Fitting a minibinder to a Rieske domain

The surface covered by this binder ran from a largely hydrophobic patch of strands, edged with charged side chains, to loops bearing histidines. It belonged to a Rieske domain-containing protein from Pirellulaceae. No measurements enter this account; structures and outcomes alike were predicted.

Target sequence: MSPFFPIANEADLPEHGGRLVVVDEAWIGIFQTPQGIFAIDAMCPHAGANLAKGDVCDGILFCPVHLWRFRLSDGRYLDADMERFNLSTYEVQVVDGAIHVALPKEPKSVRLV

Starting binder, 85 residues: SKLERVFKKARFLFRTYALEKGIEPEDYGKLDAEELAEIIREKFKGEASKEEIKKGLEMLKKVFEENPGYEIGAEFVEKLLKVFN

This is the structural model for those sequences.
């Protein structure tokens, strides 16, 4: 069971698109949707585009560069049956307006972008 | 493998550097190769040899070459390799 660490606040989330948080050597994208708050690896496996800049429609995240499609809830790459392109996801808990994600250890740096 | 770890960290350093400068992939030619080379040397200090880092950067160049819209990024990584001793 991975512990939870705060990396952002709900007030930091934009009205559209996502918010990028650089946590140690990872890009974590946080998206607020009608289905909840989701956190994913924001470095697109295609060429490393910033997925936090992508549009979300009906739980589907679109890479802003080549429009690759990912299901936000589980990170599934939707344009082909290629599991290696799935995004890592992070469990999310919100405590008193602070967004926590499950990480294997306490991060050394957290930088809201 | 170690090469994969080096590649991923080099990609992270590159993309984060560009992000902090506010520079999009079509404008990667505006990045400062000497400045980025110094950041890479510092962040890899004690973790990988210059030869291992160069191999990671060559992998990054190949990824950019294979992706439409990243051709300028591939050209920039070639400049970066030339200044990375």

At the start, the binder's first helix lay across target Glu25, Trp27 and Met43, while its third helix and the following loop met target His46, Ala47 and His66. Each variant mutated the best design so far.

1. Phe12→Lys + Arg15→Lys + Tyr70→Val replaced two residues resting on target Trp27 and one against target Ala47, Val65 and His66. According to the model, binding likely diminished greatly, and the variant was dropped. No reliable pose emerged to tell the mutations' effects apart.

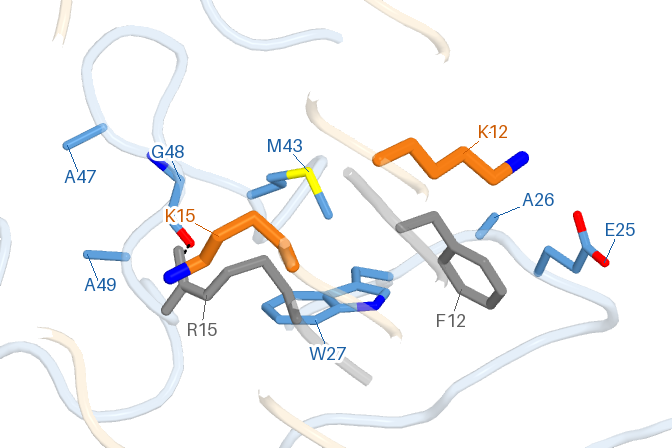
Arg15→Lys and Phe12→Lys, old side chains in gray and new in orange, with target residues including Trp27 and Met43 in blue. Dashes in these pictures mark polar contacts in a single prediction; the text counts only contacts that most of the models share.

2. Glu26→Asp shortened a loop residue that had no lasting contact with the target. With this mutation applied, binding was predicted to strengthen, and it was kept. Asp26 hydrogen-bonded to target His66, while binder Pro25 met target Ala49 and binder Tyr28 bonded to the backbone of target Ala47. The shorter side chain may have helped the whole loop settle.

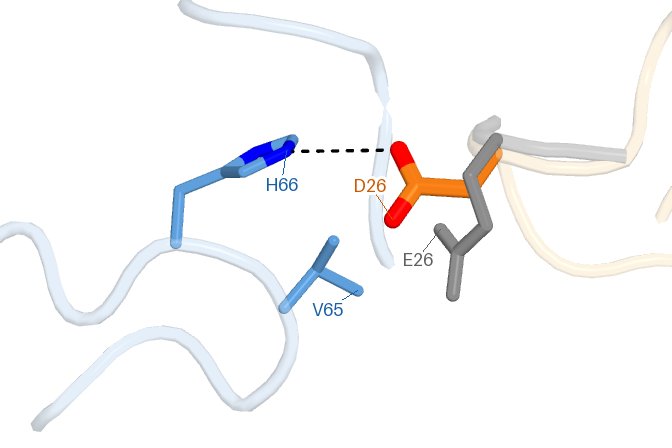
Glu26→Asp near target Val65 and His66, with the old binder overlaid on the new pose.

3. Phe12→Gln + Asp26→Ser + Tyr70→Val changed the ring on target Val22, Glu25 and Trp27, along with two partners of target His66. Predicted affinity weakened sharply, and the variant was discarded. The binder could not be placed with confidence, perhaps because two aromatic side chains had again gone.

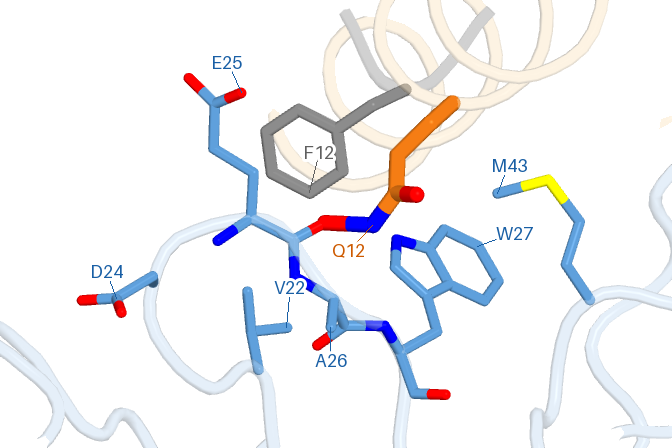
Phe12→Gln with target Val22, Glu25 and Trp27.

4. Leu19→Asp put a carboxylate where leucine had touched target Leu20 and Trp27. Relative to the best design so far, it seemed to strongly disfavor the modelled complex, so leucine stayed. There was no dependable pose, but burying a charge against hydrophobic side chains was probably costly.

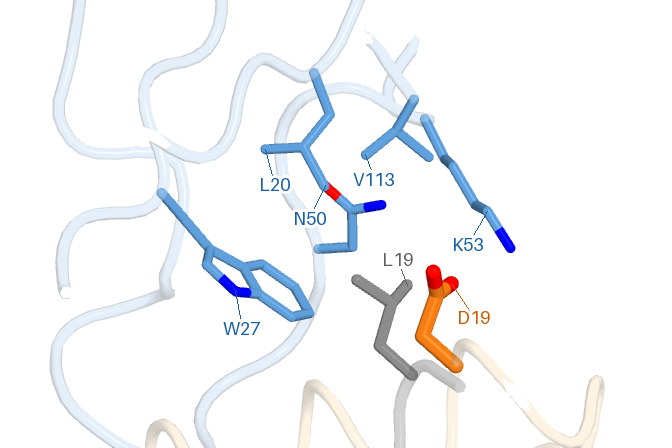
Leu19→Asp with target Leu20, Trp27 and Val113.

5. Asn67→Glu replaced an amide that bonded to the backbone of target Pro45 and His46. Computed affinity decreased steeply, and the mutation was set aside. Glu67 bonded to target His46 and His66 instead. A glutamate side chain cannot donate hydrogen bonds to backbone carbonyls, which may have mattered in this setting.

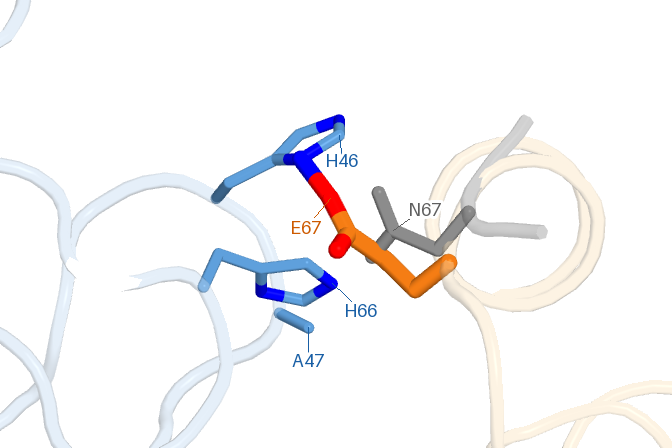
Asn67→Glu near target His46 and His66, with the old binder overlaid on the new pose.

6. Lys9→Thr exchanged the residue that formed a salt bridge with target Glu25. From what the model said, binding likely fell a long way, so lysine remained. Thr9 only grazed that glutamate. Binder Lys43 took up a bridge to it, apparently a poor substitute, and binder Pro25 and Tyr28 lost their contacts.

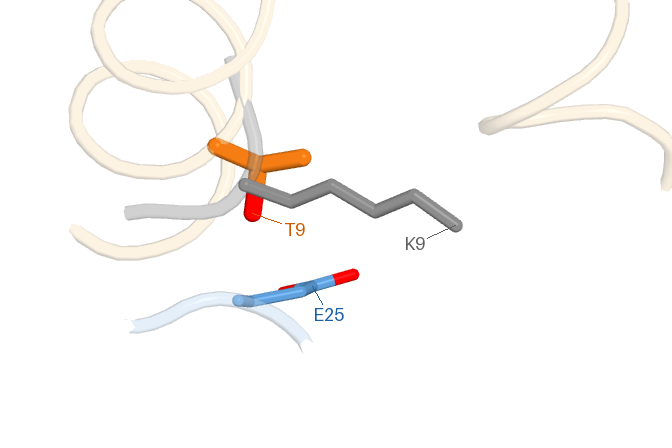
Lys9→Thr with target Glu25.

7. Asn67→Glu + Pro68→Thr + Tyr70→Gln rebuilt the stretch facing target Pro45, His46, Ala47 and His66. With all three applied, binding was expected to tighten, and this became the best design so far. Glu67 formed a salt bridge with target Arg84, Thr68 and Gln70 hydrogen-bonded to target His46, and Glu67 and Thr68 reached target Phe85. The glutamate that had fared badly alone was probably accommodated by its new neighbors.

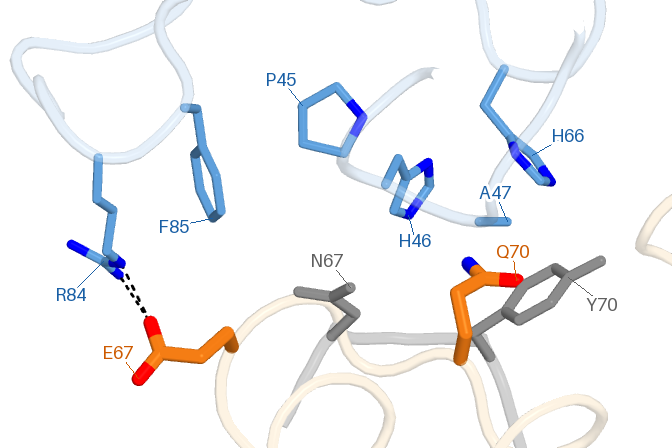
Tyr70→Gln and Asn67→Glu with target His46, Arg84 and Phe85.

8. Lys9→Asn + Thr16→Tyr + Glu67→Met altered the polar partners of target Glu25, Trp27 and Arg84, respectively. The prediction was much weaker affinity, and none was kept. No trustworthy pose resulted, although variant 6 suggested that losing Lys9 contributed.

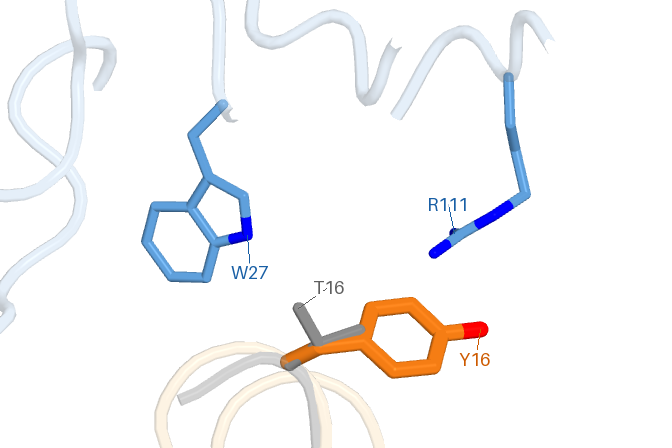
Thr16→Tyr near target Trp27 and Arg111, with the variant overlaid on the earlier pose.

9. Phe12→Arg + Leu19→Tyr + Pro25→Leu changed two residues on target Trp27 and the proline against target Ala47, Ala49 and Val65. Compared with the best design so far, complex formation looked far less favorable in the model, and the variant was rejected. Its placement was uncertain; disrupted packing around Trp27 was one possible cause.

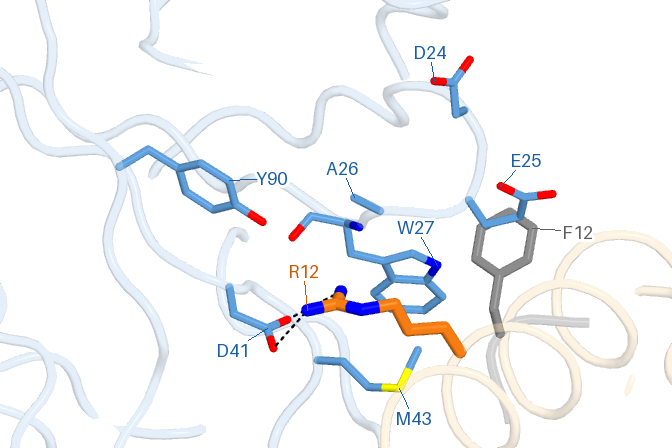
Phe12→Arg with target Glu25, Trp27 and Met43.

10. Arg15→Met + Thr68→Pro + Gln70→Tyr replaced an arginine bonded to the backbone of target Gly48 and reverted two partners of target His46. Predicted affinity decreased, and the variant was dropped. Met15 still lay against target Trp27, Met43 and Gly48, but the pose shifted and binder positions 68 and 70 turned to target His66. Leaving His46 may have been the cost.

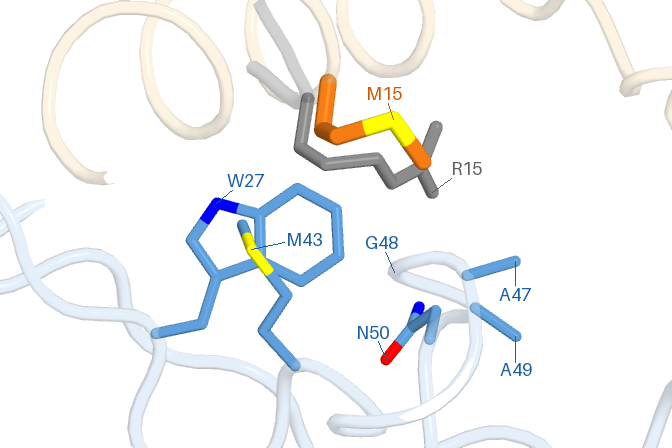
Arg15→Met with target Trp27, Met43 and Gly48.

11. Arg15→His + Thr16→Ser + Tyr28→Phe changed residues hydrogen-bonded to target Gly48, Trp27 and Ala47, respectively. By the model's account, binding was likely about the same, and the best design so far stood. His15 kept the packing without the bond, Ser16 kept its bond, and Phe28 scarcely reached the target. Arginine thus appeared dispensable.

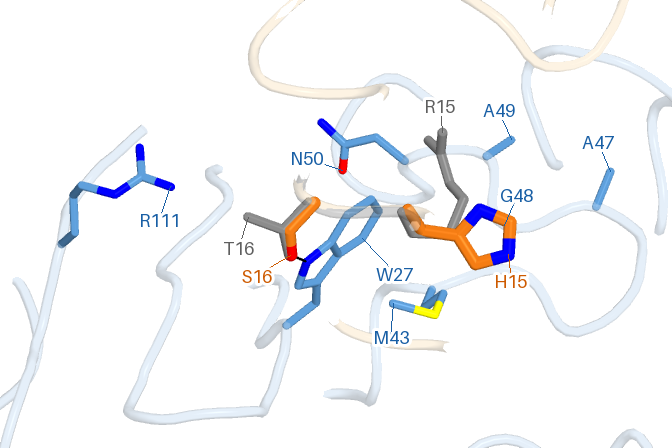
Arg15→His and Thr16→Ser with target Trp27, Met43 and Gly48.

12. Glu67→Ala trimmed the side chain that paired with target Arg84 and touched target Phe85. Once it was applied, binding was expected to persist essentially unchanged, and glutamate was retained. Ala67 sat against target His46 and Phe85, while binder Gln70 let go of that histidine and binder Ile72 met target Ala47. The salt bridge seemed either modest in value or replaceable by packing.

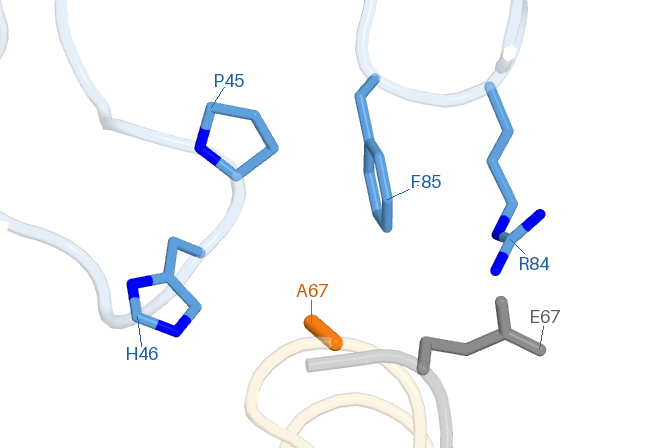
Glu67→Ala with target His46, Arg84 and Phe85.

13. Pro25→Tyr placed a large aromatic ring where proline had nestled against target Ala47, Ala49 and Val65. This weakened predicted affinity severely, so proline stayed. Tyr25 bonded to the backbone of target Ala49, but the binder shifted, breaking the bond from its Tyr28 to target Ala47, among others. The site probably lacked room for the ring.

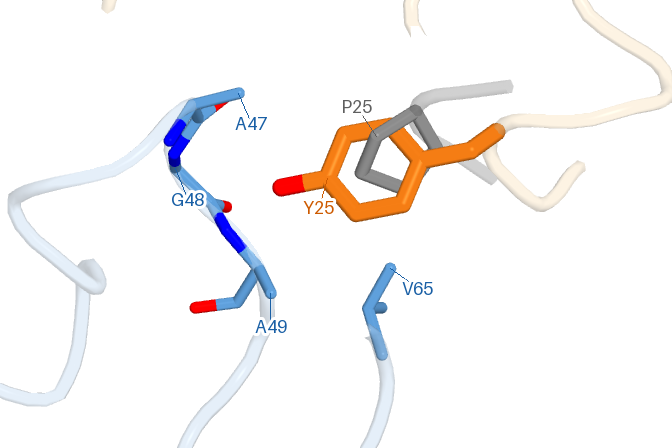
Pro25→Tyr with target Ala47, Ala49 and Val65.

14. Leu19→Trp + Pro25→Val + Asp26→Tyr changed the leucine on target Trp27, that same proline, and an aspartate now only brushing target His66. Against the best design so far, the modelled complex seemed heavily disfavored, and the variant was discarded. Added bulk may have been responsible, but no convincing pose was available to show it.

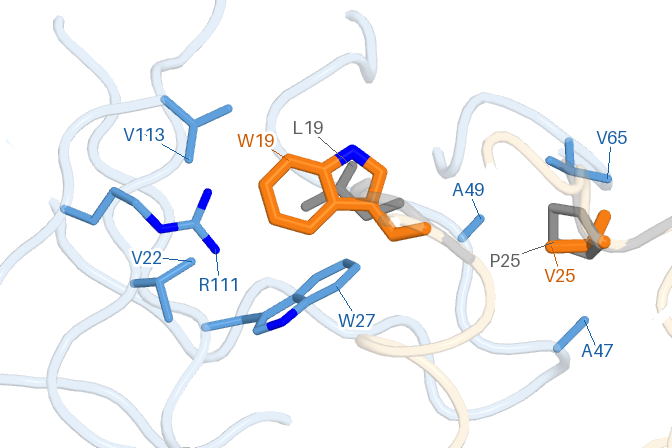
Pro25→Val and Leu19→Trp with target Trp27, Ala49 and Val65.

15. Tyr28→Phe, now alone, removed the hydroxyl bonded to the backbone of target Ala47. Computed affinity declined, and tyrosine was kept. Phe28 made only glancing contact there, suggesting that the hydrogen bond was useful. In variant 11, the accompanying mutations may have offset its loss.

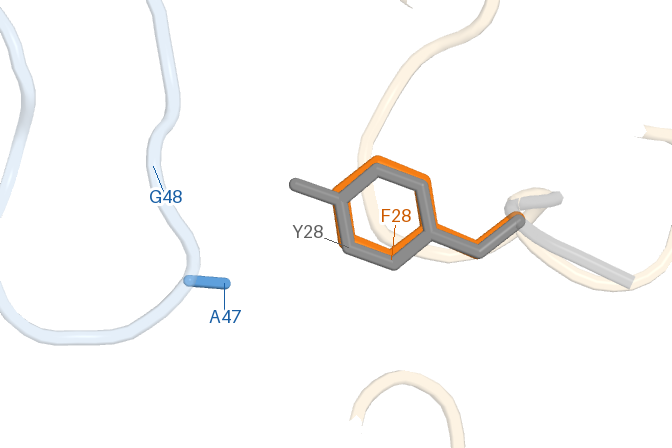
Tyr28→Phe with target Ala47 and Gly48.

16. Lys9→Gly + Phe12→Val + Glu67→Asn shrank side chains that met target Glu25, Trp27 and Arg84, respectively. The model indicated that binding likely dropped greatly, and none was carried forward. The pose was unresolved, but lost contacts and a glycine loosening the first helix were plausible causes.

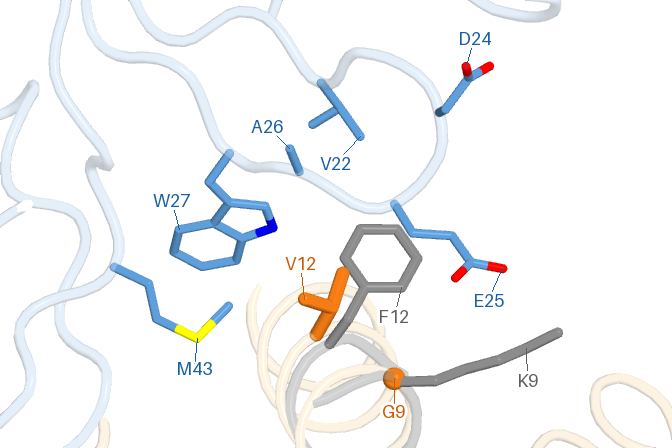
Phe12→Val and Lys9→Gly near target Glu25 and Trp27, with the variant overlaid on the earlier pose.

17. Asp26→Gln + Val63→Tyr + Gly73→Ala changed one residue that skimmed target His66 and two with no stable target contact. When these were applied, binding was predicted to strengthen, and all were kept. Tyr63 bonded to the backbone of target Pro45 and leaned on target Phe85, Gln26 just grazed target Val65, and Ala73 stayed off the interface. Binder Leu19 also gained target Leu20 and Val113. The broader footprint may have helped, though no mutation was tested alone.

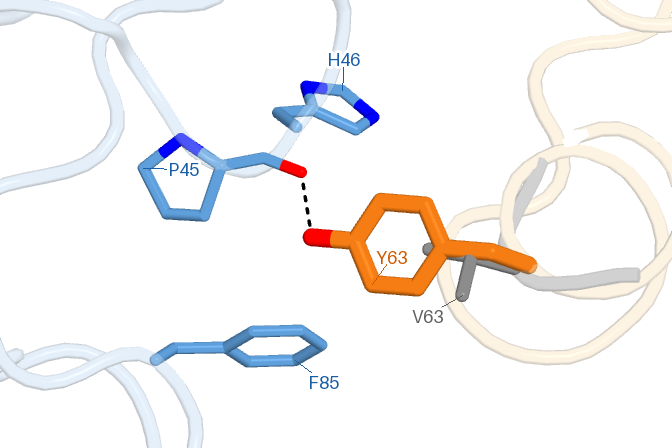
Val63→Tyr with target Pro45, His46 and Phe85.

18. Arg15→Val replaced an arginine that lay against target Trp27, Met43 and Gly48, by now without its hydrogen bond. Predicted affinity improved, and valine was adopted. It touched the same residues, while binder Phe12 gained target Met43. A compact, uncharged side chain probably suited this nonpolar patch better.

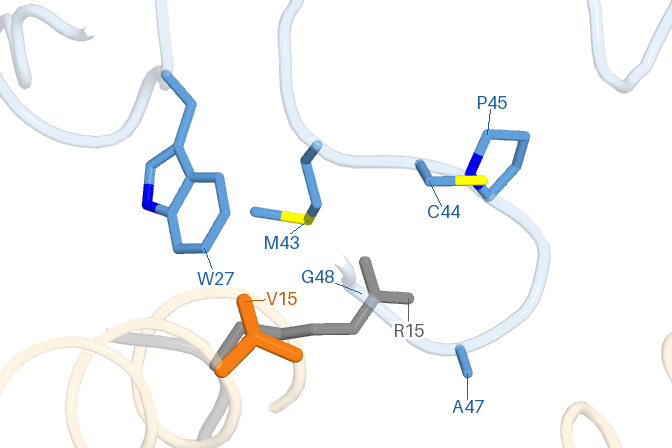
Arg15→Val with target Trp27, Met43 and Gly48.

That last variant was the best overall, predicted to bind far better than the start. It carried Arg15→Val + Glu26→Gln + Val63→Tyr + Asn67→Glu + Pro68→Thr + Tyr70→Gln + Gly73→Ala, and its interface was modelled with confidence.

Final binder: SKLERVFKKARFLFVTYALEKGIEPQDYGKLDAEELAEIIREKFKGEASKEEIKKGLEMLKKYFEEETGQEIAAEFVEKLLKVFN

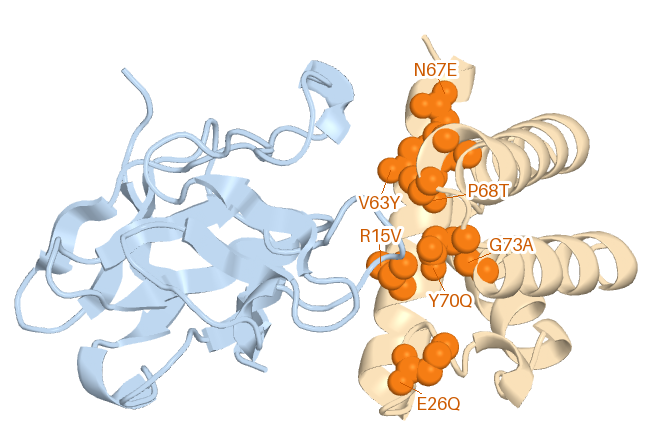
The final complex, with the target pale blue, the binder pale orange and side chains that differ from the start as orange spheres.

What did this target want? On the binder's first helix, the predictions favored hydrophobic Phe12, Val15 and Leu19 around target Trp27, although Phe12 was only ever changed in combination. They also favored a positive Lys9 facing target Glu25, and accepted a small hydroxyl side chain at binder position 16. In the following loop, they preferred compact Pro25 and the hydroxyl of Tyr28 beside target Ala47.

Around target Pro45, His46 and Phe85, they favored side chains able both to pack and to hydrogen-bond: binder Tyr63, Thr68 and Gln70, each introduced within a group. With the latter two present, binder position 67 accepted glutamate or alanine. The predictions argued against a negative charge at binder position 19, a bulky ring at 25, a shortened side chain at 9, and glutamate at 67 while Pro68 and Tyr70 remained.